# Recognizing a helix and a strand edge on a DUF3219 protein

A tyrosine on a helix marks this site on a DUF3219 family protein from Bacillaceae. Nearby lie a β-strand open to pairing and a loop carrying another tyrosine. The binder is a 92-residue miniprotein.

Target sequence: MKDTVLLNQTELKPYSFKKETADNGAVKITMDFKVHSSNYHEITTLLYNQTLEVNVLGEDLSFKGTIINYSASLTNLYVEGAAGDFHLELLEIQ

Starting binder: GLVELEIEIPRSRYQELFEKLADLFFRNGFDVEIKATLREDGSIVQRIEAFNEKEKAEIIINVLLKGDKATLIIYTSEKYANDVEKVLKEFQ

Predicted starting complex, target first:
Amino acid sequence: MKDTVLLNQTELKPYSFKKETADNGAVKITMDFKVHSSNYHEITTLLYNQTLEVNVLGEDLSFKGTIINYSASLTNLYVEGAAGDFHLELLEIQ
Amino acid sequence: GLVELEIEIPRSRYQELFEKLADLFFRNGFDVEIKATLREDGSIVQRIEAFNEKEKAEIIINVLLKGDKATLIIYTSEKYANDVEKVLKEFQ
């Protein structure tokens, strides 16, 4: 099953997903996903939340986390059919 | 050269400012790269690099989100300085 990830109520279907445990035992998620002009505002809004409810549906994994790192490449999203790439690193809040 | 602009706003308004600047970039055909990192003190450092290859124009924004403030230092090609200033005035 390919993992679907919910950040709060926003559904993401990453094309790259990695789960690991940080030194202090906290869960860390790294993922890459596409964003389109139709939803980039919703996605960028998520980036400024201090905390996010993270649900990884395929792995029955749920935790409260924060974004510790992200990058995005947004090539002219106002062109029809254009997609940007987001890279997110999320860390479980202990 | 690049024109330097600076603004400090409430952090709660940074998302709105970001969206207006992003709209400016995309309406004018810029490609945008963004990176952000959470520091150990809880602050967020963000860098936005927007480049329009056809016009050889660039707008570079360094952002510090710390406490309840957002501080932006903007370096912009002269062609876009007035447009950027117009956006910033909405937040002053």

All structures and binding effects here are computed rather than measured. The binder's first helix lies across the target's helix and loop, while its second strand pairs with target I68, Y70, A72 and L74. Each mutant is made from, and compared with, the best binder so far, called the incumbent.

## F18L

F18, in the binder's first helix, rests against target T44. Replacing it with leucine is predicted to hurt binding. L18 meets target Y48 instead, while binder F26 loses target Y40 and binder L38 loses its side-chain contact with target I68. The smaller side chain may let the interface settle differently.

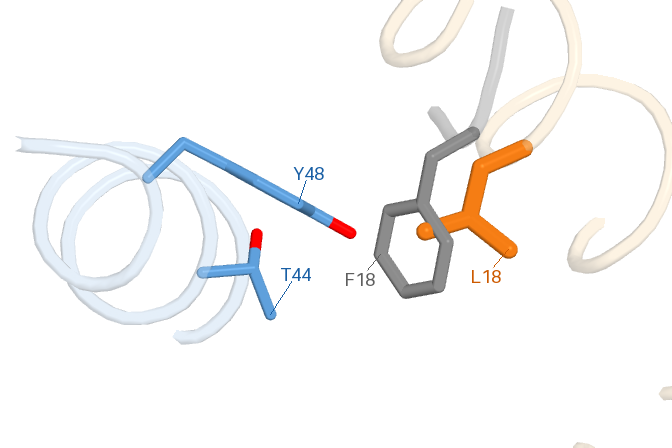
F18L beside target T44 and Y48, with the old side chain gray, the new one orange and target residues blue. Only one of the repeated predictions is pictured each time, with dashes for its possible hydrogen bonds; the description keeps to bonds found in a majority of the models.

## E19Q

The neighboring E19 lies against target H41. The predicted affinity of E19Q roughly equals the incumbent's, and the incumbent stays. Glutamine keeps the contact, and binder F18 gains one with target Y48. The negative charge appears dispensable when length and polarity are preserved.

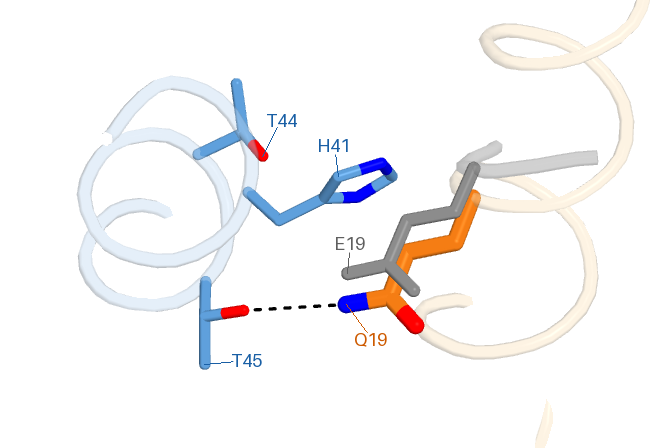
E19Q with target H41, T44 and T45.

## E19Q/D23F/F26R

Along the same helix, E19 touches target H41, D23 hydrogen-bonds to target Y78, and F26 nestles among target Y40, L74, N76, L77 and Y78. The triple mutation is likely detrimental to binding. Q19 bonds to target H41 and T44, but F23 finds no lasting partner. R26 bonds to the backbone of target L77 and keeps only L77 and Y78 as neighbors. Since E19Q alone is neutral, the cost probably lies at 23, 26 or both.

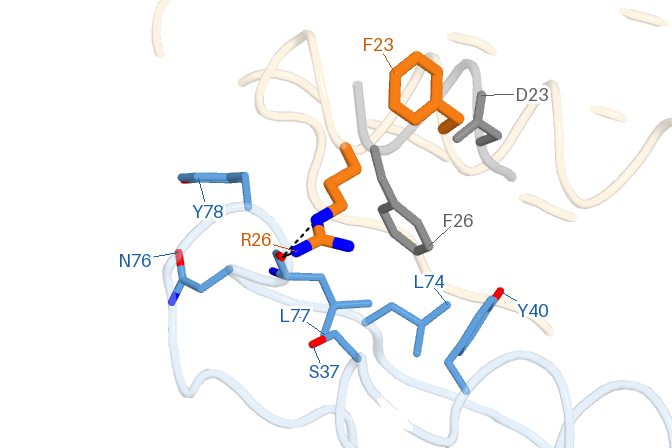
F26R and D23F near target Y40, L74, L77 and Y78.

## D31S/K35R/L38I

On the binder's pairing strand, D31 grazes target L74 through N76, and K35 grazes target Y70 and S71. L38 meets target I68 through both backbone and side chain. Once mutated, the binder is expected to grip about as tightly as the incumbent, which stays. S31 and R35 remain peripheral. I38 keeps the backbone bond and adds target I67 and Y70, while binder I34 loses Y70, perhaps an even trade.

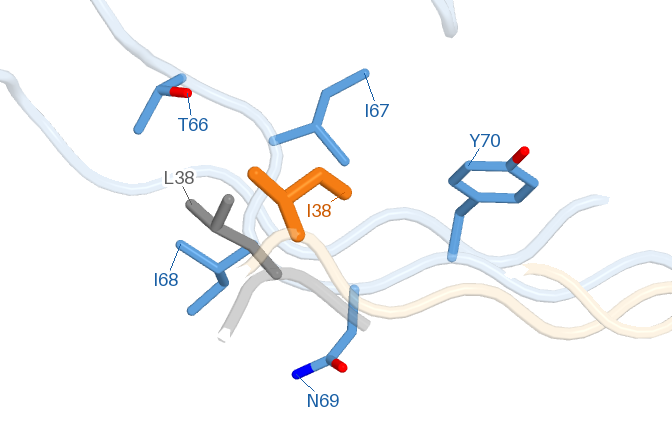
L38I with target I67, I68 and Y70.

## E19R/D31P/I34P

E19 touches target H41 and D31 skirts the target loop, while I34 leans on target Y70 and pairs with the backbone of target A72. This variant is predicted to bind far more weakly than the incumbent. No reliable bound arrangement emerges. Proline lacks an amide hydrogen and distorts strands, so I34P is a natural suspect, though the mutations are not separated.

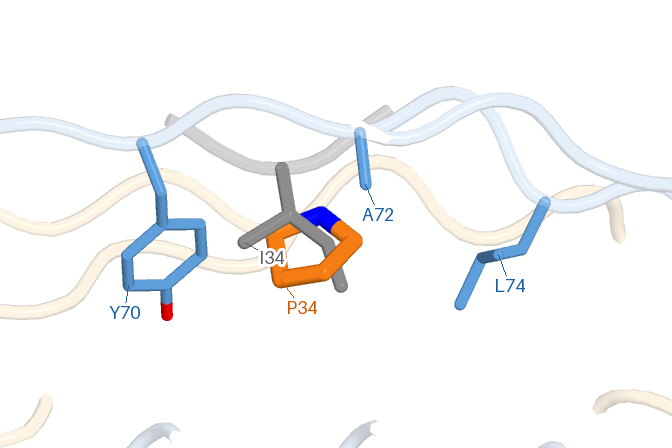
I34P near target Y70, A72 and L74.

## L38H

L38 holds target I68 at one end of the strand pairing. Histidine here leaves predicted binding essentially unchanged and is not retained. H38 shifts its side-chain contact to target I67 and preserves the backbone bond to I68, suggesting that the main chain matters more here than leucine itself.

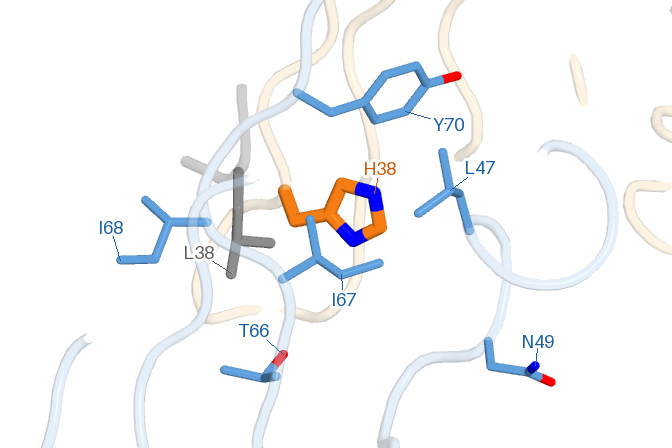
L38H with target I67, I68 and Y70.

## F26Y

F26 bridges target Y40 and the stretch from L74 to Y78. The modelled affinity of F26Y trails the incumbent's. Y26 retains target L77 and Y78 but loses Y40, L74 and N76, although binder E19 gains a hydrogen bond to target T45. The hydroxyl may be too bulky or polar for the ring's original seat.

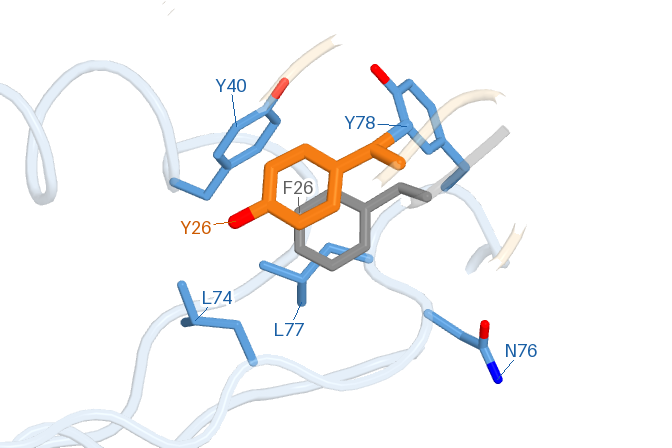
F26Y among target Y40, L74, N76, L77 and Y78.

## Y14H

Y14, early in the binder's first helix, lies against target Y48. Y14H is likely beneficial for binding, and this mutant becomes the incumbent. H14 keeps the contact and hydrogen-bonds to Y48, while binder Q46 gives up its own bond to that tyrosine. A smaller, polar ring may fit better beside it.

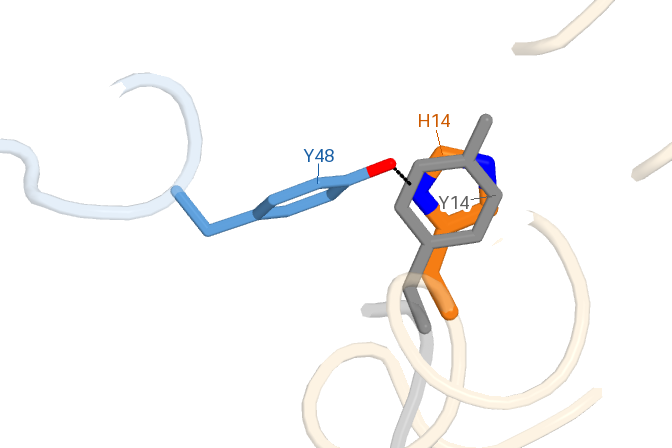
Y14H against target Y48.

## K35E/T37R/Q46E

K35 skims target Y70 and S71, T37 hydrogen-bonds to target N69, and Q46, on the binder's third strand, bonds to target Y70. With these mutations, the predicted grip loosens. E46 bonds to both target Y48 and Y70, but binder H14 loses its bond to Y48, R37 forfeits the bond to N69, and E35 stays marginal. Other small contacts are gained, so the contacts offer no clear explanation.

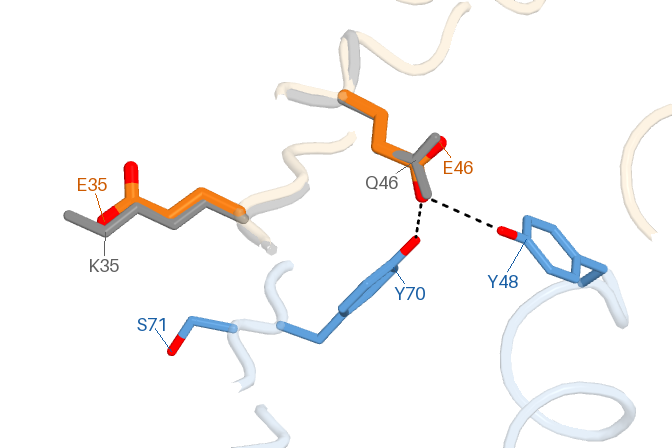
Q46E and K35E with target Y48, Y70 and S71.

## E19S

In the incumbent, E19 hydrogen-bonds to target H41. The serine variant is computed to bind more weakly. S19 hardly reaches H41, and binder R27 loses contact with target Y78. Given that glutamine is tolerated, reach seems more important than charge.

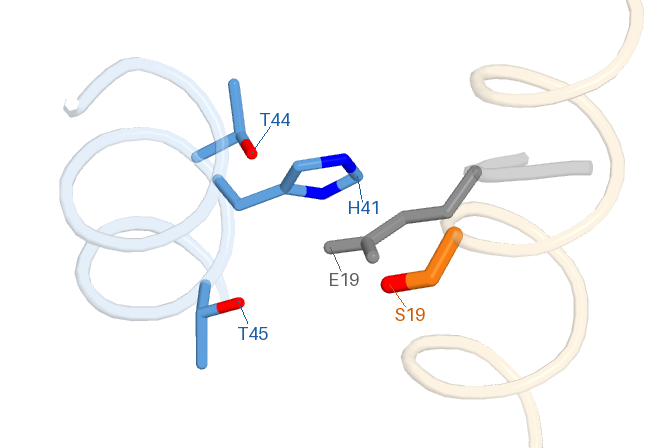
E19S facing target H41, T44 and T45.

## R11H/H14Y/F18S

R11 brushes target Q50, H14 stacks against and bonds to target Y48, and F18 touches target T44. Together, the mutations are predicted to hurt binding severely. H11 remains peripheral, Y14 lacks the hydrogen bond, and S18 bonds to Y48 but leaves T44. Undoing Y14H probably contributes, and serine may leave a gap at 18.

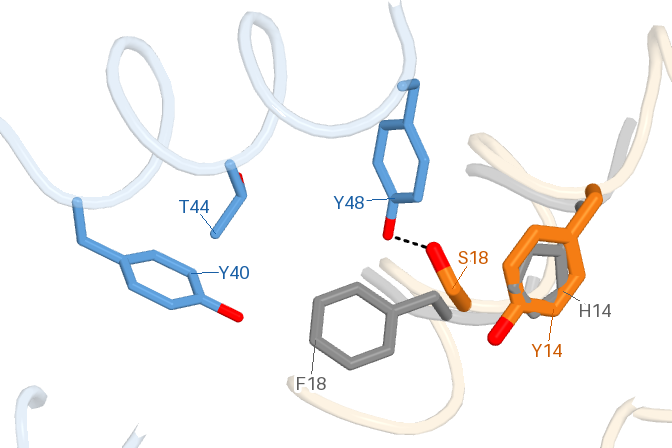
F18S and H14Y with target Y40, T44 and Y48.

## F18I/E33D/Q46E

F18 contacts target T44, E33 hydrogen-bonds to target S73, and Q46 bonds to target Y70. The mutant's predicted affinity falls far below the incumbent's. I18 has no stable partner, and the shorter D33 loses the bond to S73. E46 bonds to target Y48 and Y70, but binder H14 loses its bond to Y48 and binder F26 loses target Y40. Poor reach at 18 and 33 is a plausible cause.

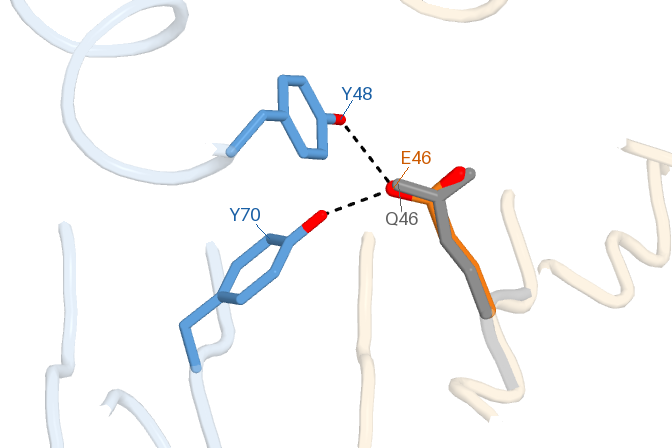
Q46E with target Y48 and Y70.

## A36G/T37R/Q46E

A36 pairs with the backbone of target Y70 and touches that residue, T37 bonds to target N69, and Q46 bonds to Y70. This combination is likely beneficial for binding and becomes the incumbent. G36 keeps the backbone bond, R37 makes only glancing contact, and E46 now lies against target Y48 and Y70 as well as bonding to them. Binder H14 loses its bond to Y48, while binder F18 gains contact there.

The same T37R/Q46E pair fares worse alongside K35E. Removing the methyl at 36 may let E46 settle against the tyrosines, or K35E may carry a penalty of its own.

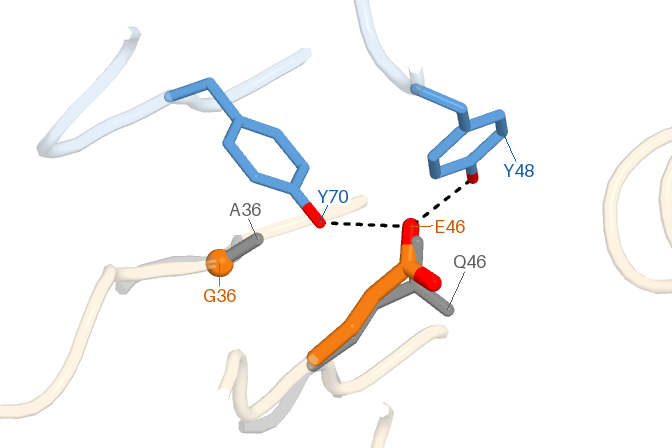
Q46E and A36G with target Y48 and Y70.

## H14Y/F26P/E46D

H14 touches target Y48, F26 sits among target Y40, L74, L77 and Y78, and E46 engages target Y48 and Y70. Once mutated, the binder is expected to grip far more loosely. Y14 bonds to Y48, but the shorter D46 reaches only Y70. P26 scarcely meets the loop, and binder D23 loses its bond to target Y78. Proline probably both vacates the ring's seat and disturbs the helix, though its share is not isolated.

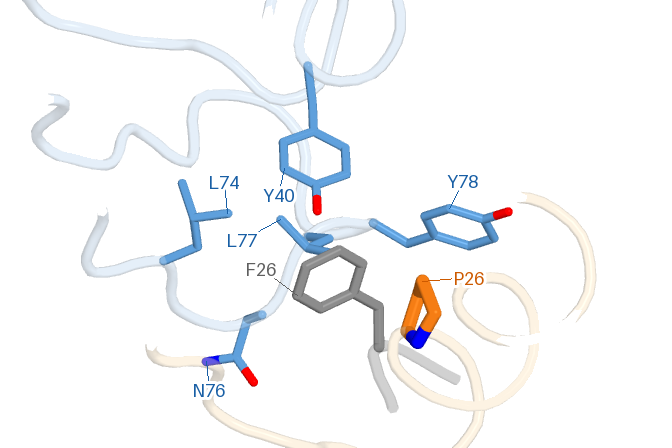
F26P near target Y40, L74, L77 and Y78.

## F18Q/K89R/E90Q

F18 now touches target T44 and Y48, whereas K89 and E90, in the binder's second helix, make no sustained target contact. The variant is predicted to bind more tightly and becomes the incumbent. Q18 stays against Y48 and hydrogen-bonds to target Y40, while binder Q15 gains contact with T44 and binder V32 with target L74. R89 and Q90 still lack partners, so F18Q is the likeliest contributor, though it is not tested alone.

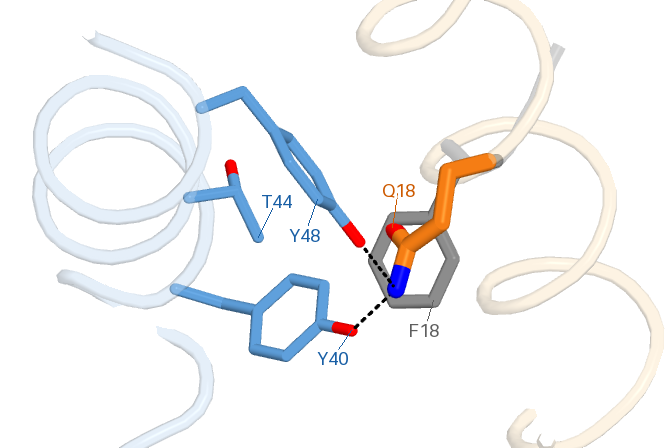
F18Q with target Y40, T44 and Y48.

## D31S

D31 rests against target T75. Serine makes little difference to predicted binding, and the incumbent stays. S31 merely brushes target L74, while binder F26 trades target Y40 for contact and a backbone bond with target N76. These shifts may offset each other.

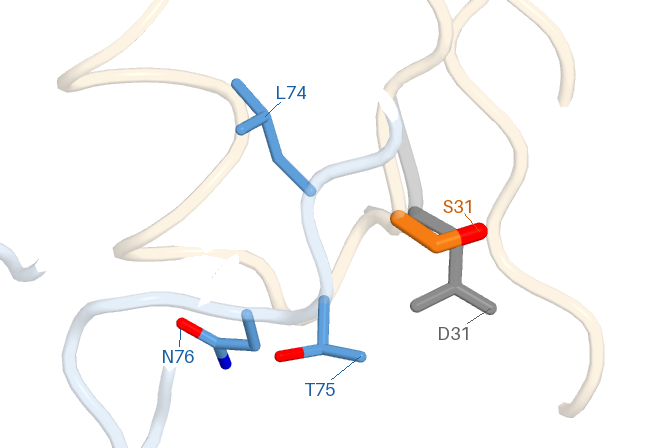
D31S beside target L74, T75 and N76.

## H14D/D23S/L38F

H14 lies against target Y48, D23 touches and bonds to target Y78, and L38 pairs with target I68. The mutant's modelled affinity trails the incumbent's by a wide margin. D14 and S23 nearly lose their tyrosines. F38 meets target Y48, N49, Q50 and I67 but abandons the backbone bond, and binder Q18 loses target Y40 and Y48. The new hydrophobic contacts apparently cannot repay such widespread losses.

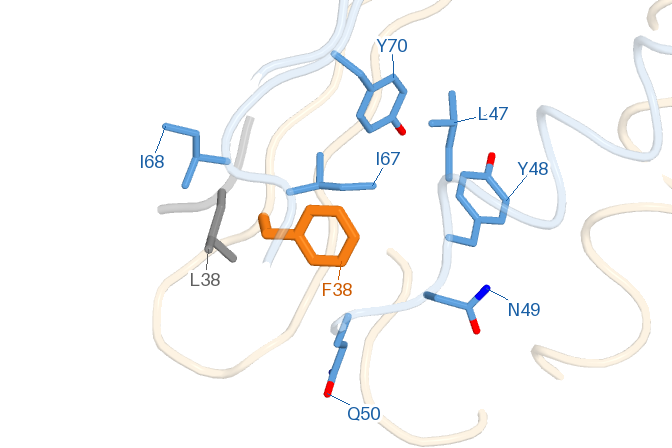
L38F among target Y48, N49, Q50, I67 and I68.

## The final complex

The best design carries Y14H/F18Q/A36G/T37R/Q46E/K89R/E90Q. It is predicted to bind far better than the starting design, with a confidently modelled interface.

Final binder: GLVELEIEIPRSRHQELQEKLADLFFRNGFDVEIKGRLREDGSIVERIEAFNEKEKAEIIINVLLKGDKATLIIYTSEKYANDVEKVLRQFQ

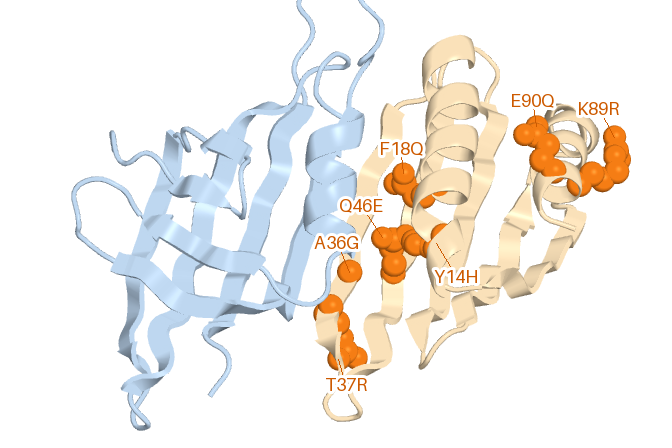
The whole final complex, with the target pale blue, the binder pale orange and side chains that differ from the start as orange spheres.

## What the target asks of a binder

The predictions favor surrounding target Y48 with polar side chains that can also lie against its ring: binder H14, Q15, Q18 and E46. Glutamine at 18 also reaches target Y40, and glutamate at 46 bridges to target Y70, although each succeeds only as part of a combination. Position 19 favors a long polar residue, glutamate or glutamine, facing target H41. At the target loop, the preference is phenylalanine at 26, supported by D23 bonding to target Y78.

Along the strand, the predictions favor unbroken backbone pairing through binder positions 32, 34, 36 and 38, with E33 reaching target S73 and glycine at 36 accompanying E46. There is latitude for serine at 31 and for isoleucine or histidine at 38. The changes to avoid are tyrosine at 26, leucine at 18 and serine at 19 and, on the evidence of combined mutants, proline in the contacting helix or strand and shortened side chains that no longer reach their partners.